User: The target is a BON domain-containing protein from Bacillota, possibly one domain of it: MALEEDVLKEFWGQVKADPDLAAQAITARFEGRVVYLSGTCATWDQVVRCGHIAGALPGVKGVINDLKTRG

The starting binder is a nanobody, numbered sequentially along its chain: QVQLVESGGGLVQPGGSLRLSCAASGSIFSLRSYGWYRQAPGKQRELVAHISSGGSTYYADSVKGRFTISRDNAKNTVYLQMNSLKPEDTAVYYCNEGLSYRDSRGRIILFPSDSWGQGTQVTVSS

Predicted starting complex, target first:
């Protein structure tokens, strides 16, 4: 079972390594093997990519992607 | 413009059962996916169960084996049957209509809608 801190540390490591995502106002938490994403991104592509990053992490069973675009 | 009305909550003893209902209107129900979420005092909202338009289900580990999500397309209603209730199940329960898919590895990806009802309170107390 992956610890919440380890999963979120890996999530943020990938997000901050991507200049396109690093500047976005993203909030993430991990509970019950589900990543919950909220906040805003400039584009839908950024929203989808955050969801894919979260979903690919070891120990993640699902993603609730509540990120919104800044229209 | 979906409208969602949750009902069926109440006060029950540990080990008891409740059935929650979510009446949906303003959309084509048979084409939509629905989820039950809950929010306990001082905590953030969490996914409890999800059912796709095709009937595929997902359950949080904390409720698997105890809760059953179902849908009745004739009544435009989603249900959550809650058995073997525990004090930690105490929360306001919300339903939500949203987009969902499973990735190639079977992980569920959900995009909740911005429309939330008032919820229905479930209290499990001895």

What is the site like?

Expert: It spans a helical face carrying W44, H52 and G55, a loop including K61, and a strand running from G62 to N65, followed by D66 and K68. All structures and outcomes here come from computation, not experiment.

User: The starting nanobody has no reliable pose, so none of its residues has known contacts. What does I108->H in CDR3 do?

Expert: The variant scores below the start. Its placement is just as uncertain, so contacts offer no explanation.

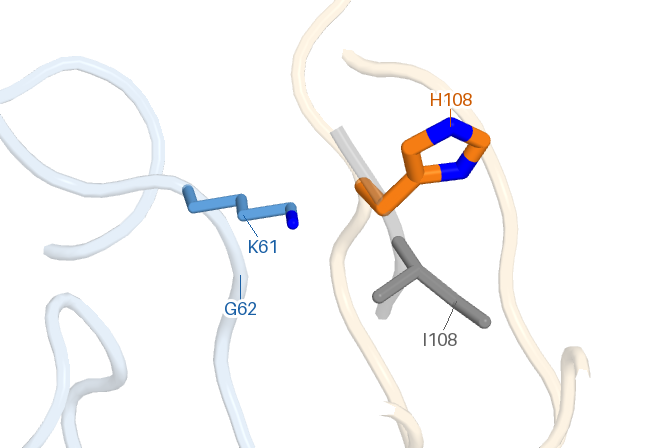
I108->H near target K61 and G62, with the old side chain gray, the new one orange and target residues blue. Only one of the repeated predictions is pictured each time, with dashes for its possible hydrogen bonds; the text follows the consensus of the predictions, so the two can differ.

User: What about R107->N with I108->N, also in CDR3?

Expert: The modelled interface deteriorates. Trading a charged and a hydrophobic side chain for two amides leaves the pose unresolved.

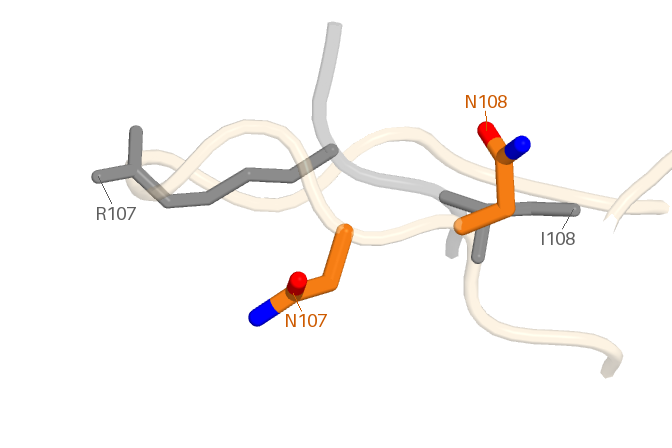
R107->N and I108->N, with no target residue close enough to draw.

User: And I109->E, F111->Y and D114->R, further along that loop?

Expert: Together they score below the start. There is still no dependable pose, and their effects cannot be separated.

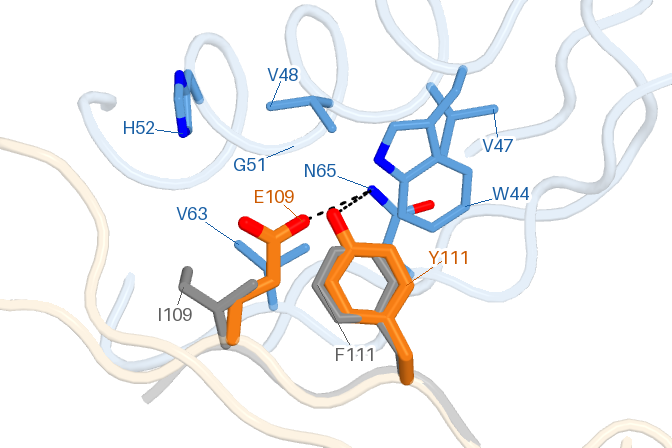
F111->Y and I109->E with target W44, H52, V63 and N65.

User: How does Y58->K in CDR2 fare with I109->L and L110->I?

Expert: This variant also scores below the start, which remains the current lead. The nanobody finds no settled position.

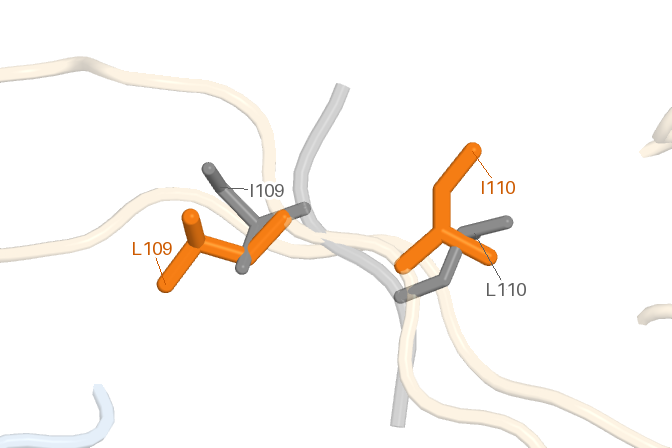
L110->I and I109->L, with no target residue near enough to show.

User: What does L110->I do alone?

Expert: The modelled interface improves greatly, and this becomes the current lead. A pose emerges in which I110 forms backbone hydrogen bonds with target V63 and N65 and rests against I64. Isoleucine branches at its beta carbon and favors an extended backbone, which probably helps CDR3 pair with the target strand. The previous variant contained this change too, so Y58->K, I109->L or both apparently cancel the benefit.

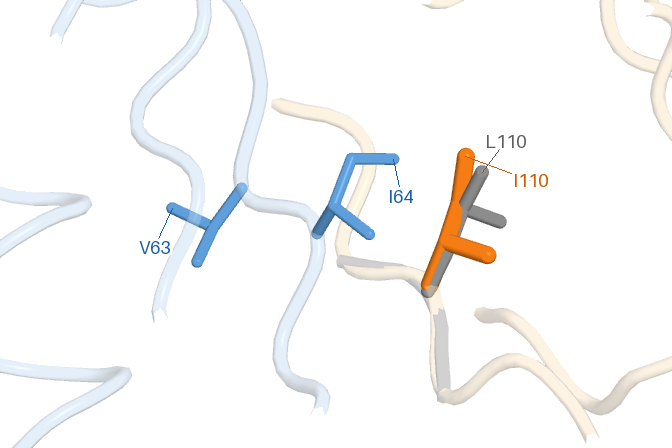
L110->I beside target V63 and I64.

User: Next door, F111 lies against target W44 and N65. What happens with F111->L?

Expert: It scores below the current lead. Leucine touches the same residues, and binder Y58 picks up target V34. An aromatic ring probably covers the broad tryptophan surface better than leucine can.

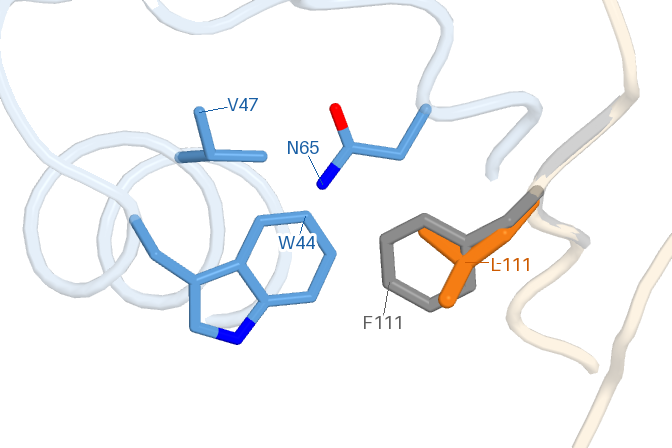
F111->L with target W44, V47 and N65.

User: In CDR3, Y101 grazes target H52, and I108 pairs its backbone with target K61 and V63. What about Y101->V with I108->A?

Expert: The modelled interface deteriorates sharply, and the pose is no longer reliable. Alanine is a weaker strand former, and valine lacks tyrosine's reach, so either could be responsible.

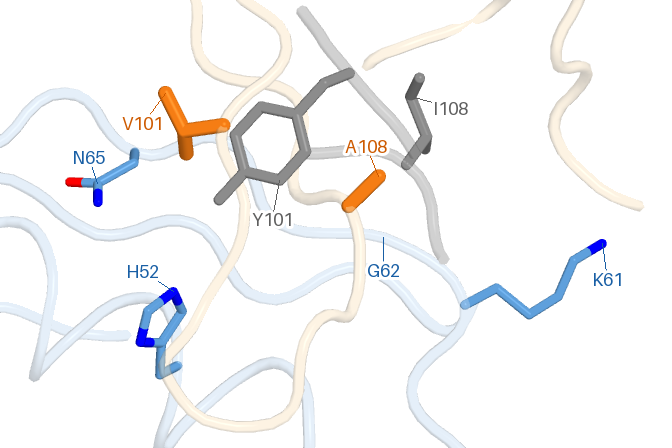
I108->A and Y101->V, overlaid on the earlier pose, with target H52, K61 and G62.

User: R105 in CDR3 leans on target A56. Does R105->K matter?

Expert: It scores about level with the current lead, which stays. Lysine makes no lasting contact, and binder K64 comes near the like-charged target K61. The arginine's contact with A56 seems to contribute little.

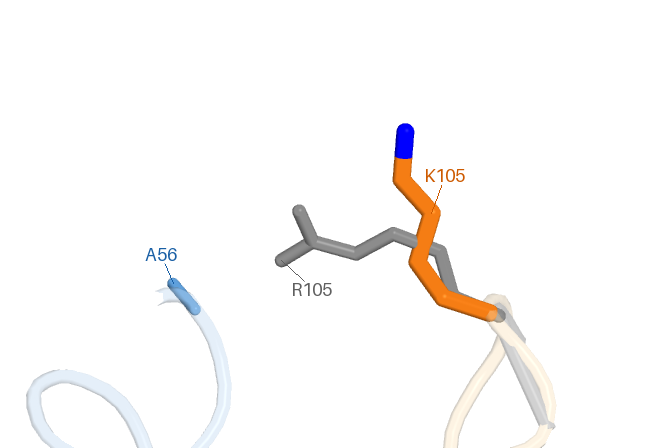
R105->K near target A56.

User: Consider Y34->H, I110->L and P112->I. Binder Y34 in CDR1 has no steady contact, I110 pairs with the target strand, and P112 sits against target I64 and D66.

Expert: That variant scores far below the current lead. The nanobody shifts pose: L110 keeps its backbone bond to target V63 but loses N65, while I112 moves over to G55 and K61. H34 makes no steady contact. Reversing the helpful change at 110 is a plausible cause, though losing proline's rigidity could also disturb the pairing.

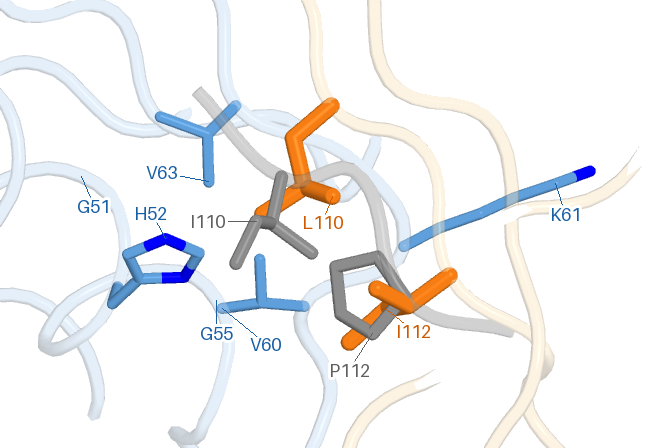
I110->L and P112->I in the variant's pose, with target G55, K61 and V63.

User: What about Y101->G alone, given that the tyrosine only brushes target H52?

Expert: The modelled interface deteriorates severely, and no trustworthy pose remains. So light a contact hardly explains that. The tyrosine may support the shape of CDR3, or glycine may make the loop too flexible.

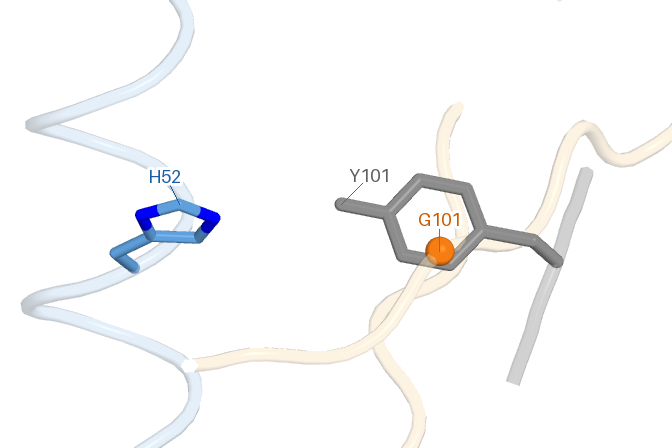
Y101->G beside target H52.

User: D114 in CDR3 forms a salt bridge with target K68 but sits near the like-charged D66. How does D114->L fare?

Expert: Far below the current lead. Leucine touches K68 but cannot pair with its charge. The salt bridge appears to be worth more than relief from any repulsion by D66.

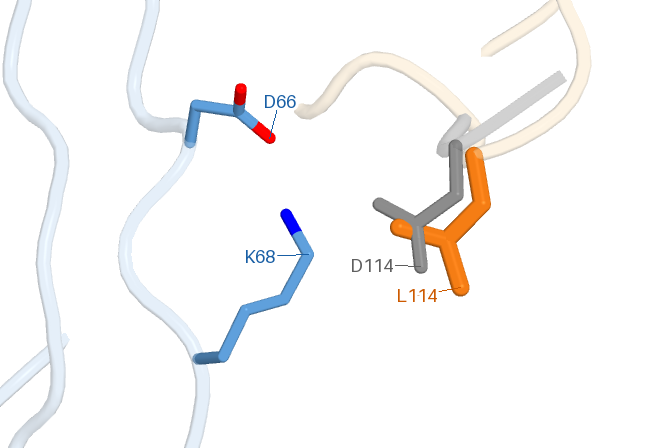
D114->L with target D66 and K68.

User: Neither L99 nor D103 in CDR3 touches the target consistently. What do L99->F and D103->L do?

Expert: The modelled interface improves, and both are carried forward in the current lead. L103 settles against target G55, while F99 has no steady contact here. Binder R105 lets go of target A56, and R107 loses a hydrogen bond to V60. Glycine leaves an exposed patch on the helix that plausibly suits leucine better than aspartate, but neither change is tested alone.

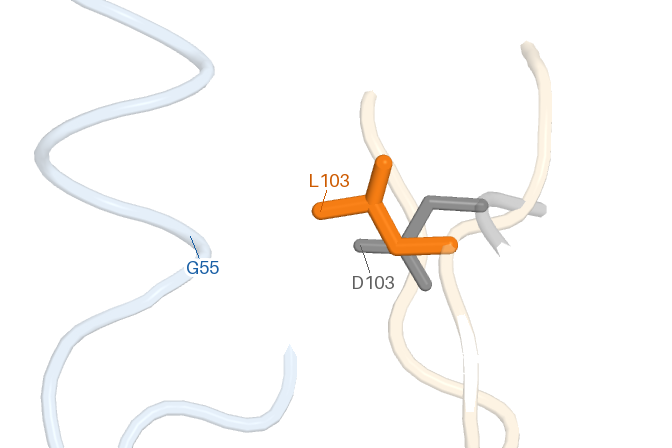
D103->L near target G55.

User: R107 hydrogen-bonds to the backbone of target G55 and lies against K61, while I108 pairs with K61 and V63. What about R107->A with I108->T?

Expert: The modelled interface is essentially unchanged, so the current lead stays. A107 touches G55 and K61 without the hydrogen bond, and T108 keeps both backbone partners. Threonine is beta-branched like isoleucine, which suggests that strand shape matters more than hydrophobicity at 108.

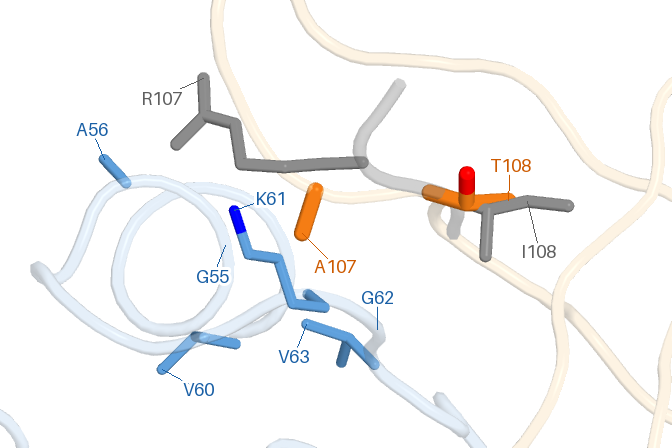
R107->A and I108->T with target G55, K61 and V63.

User: Take Y58->F, R105->N and F111->Y. Y58 rests on target K61, R105 now has no steady partner, and F111 lies on target W44 and N65.

Expert: The variant scores above the current lead and replaces it. F58 touches target V34 as well as K61, N105 hydrogen-bonds to the backbone of G55, and Y111 keeps the phenylalanine's contacts. Binder R107 also gains hydrogen bonds to the backbone of target L57 and V60. Better anchoring around the helix end may explain the gain, though no single change can take the credit.

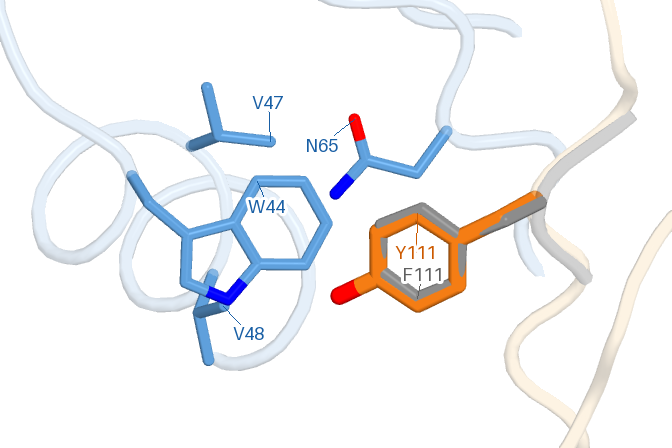
F111->Y with target W44, V47, V48 and N65.

User: I108 pairs with target K61 and V63, and I109 presses on V63. What happens with I108->F and I109->S?

Expert: The modelled interface deteriorates greatly. F108 lies against target K61 and G62 but keeps a backbone bond only to V63, which S109 scarcely reaches. Binder Y37 loses target I64, and L103 loses H52. Removing two beta-branched residues probably loosens both the strand pairing and the packing around it.

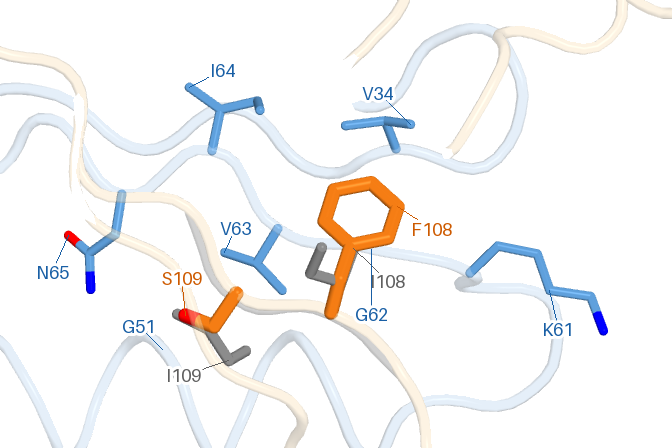
I108->F and I109->S along target K61, G62, V63 and I64.

User: I110 bonds to the backbone of target V63 and N65 and touches I64. What does I110->K do?

Expert: It scores far below the current lead, with no convincing pose. Lysine lacks the beta branch and would put a charge beside the hydrophobic I64, both likely drawbacks.

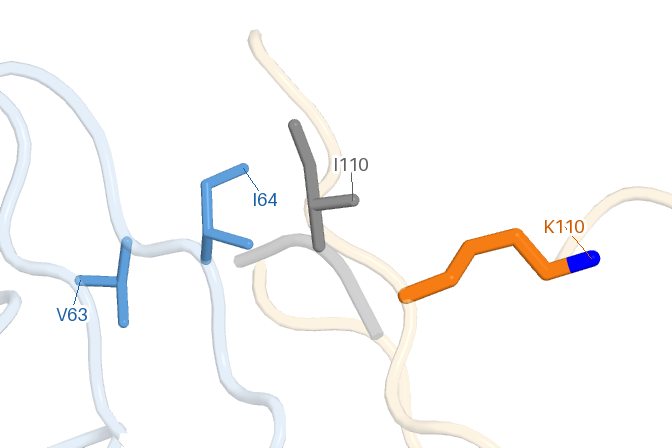
I110->K beside target V63 and I64.

User: And F58->Y, I110->L and Y111->L? F58 contacts target V34 and K61, I110 holds the strand, and Y111 covers W44 and N65.

Expert: Here the modelled interface deteriorates drastically, and the pose becomes uncertain. Leucine at either 110 or 111 already scores below the alternative in single changes, so both are suspects. The part played by position 58 is unclear.

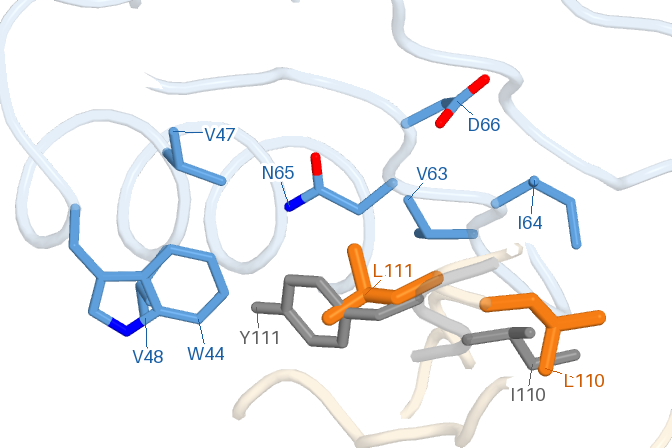
Y111->L and I110->L, overlaid on the earlier pose, with target W44, V63, I64 and N65.

User: Y101 now hydrogen-bonds to target H52, and I109 rests on V63. What about Y101->D with I109->S?

Expert: The pair scores below the current lead. D101 has no steady contact, and S109 only skims target V63 and N65. Binder R107 loses its bond to target L57, and I108 its bond to K61. The smaller polar side chains probably leave the loop less well supported, though their shares cannot be separated.

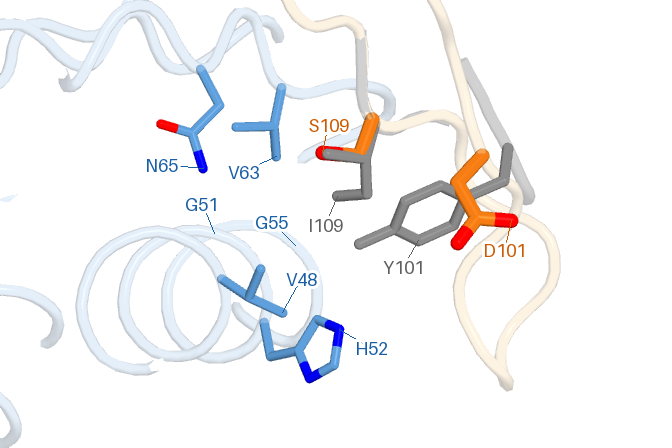
I109->S and Y101->D with target H52, V63 and N65.

User: Which design comes out best overall?

Expert: The one combining Y58->F, L99->F, D103->L, R105->N, L110->I and F111->Y. It scores far above the start, and its interface is predicted with confidence.

Its sequence is: QVQLVESGGGLVQPGGSLRLSCAASGSIFSLRSYGWYRQAPGKQRELVAHISSGGSTFYADSVKGRFTISRDNAKNTVYLQMNSLKPEDTAVYYCNEGFSYRLSNGRIIIYPSDSWGQGTQVTVSS

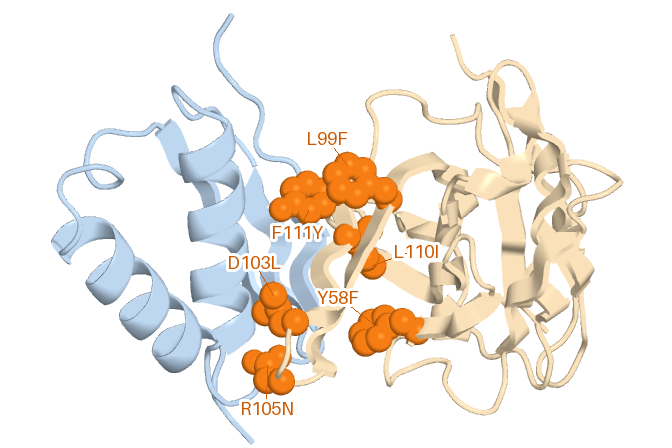
The whole final complex, with the target pale blue, the binder pale orange and side chains that differ from the start as orange spheres.

User: So what does this target want from a binder?

Expert: The predictions favor a CDR3 that pairs as a strand with target K61, V63 and N65. Isoleucine at binder 110 has the clearest support. Position 108 appears to suit a beta-branched residue, and 109 a hydrophobic one against target V63.

Facing the helix, they favor an aromatic ring at 111 against target W44 and tyrosine at 101 near H52. F99 on W44, and L103 and N105 at G55, belong to the best design, though their support comes from combined changes. Aspartate at 114 supplies the salt bridge to target K68.

Outside CDR3, binder F58 covers target V34 and K61, framework Y37 and L47 flank target I64, and framework D61 pairs with target R33.

The predictions argue against leucine or lysine at 110, glycine at 101, and leucine at 111 or 114. Serine at 109 also looks unfavorable, though it is only seen alongside other changes.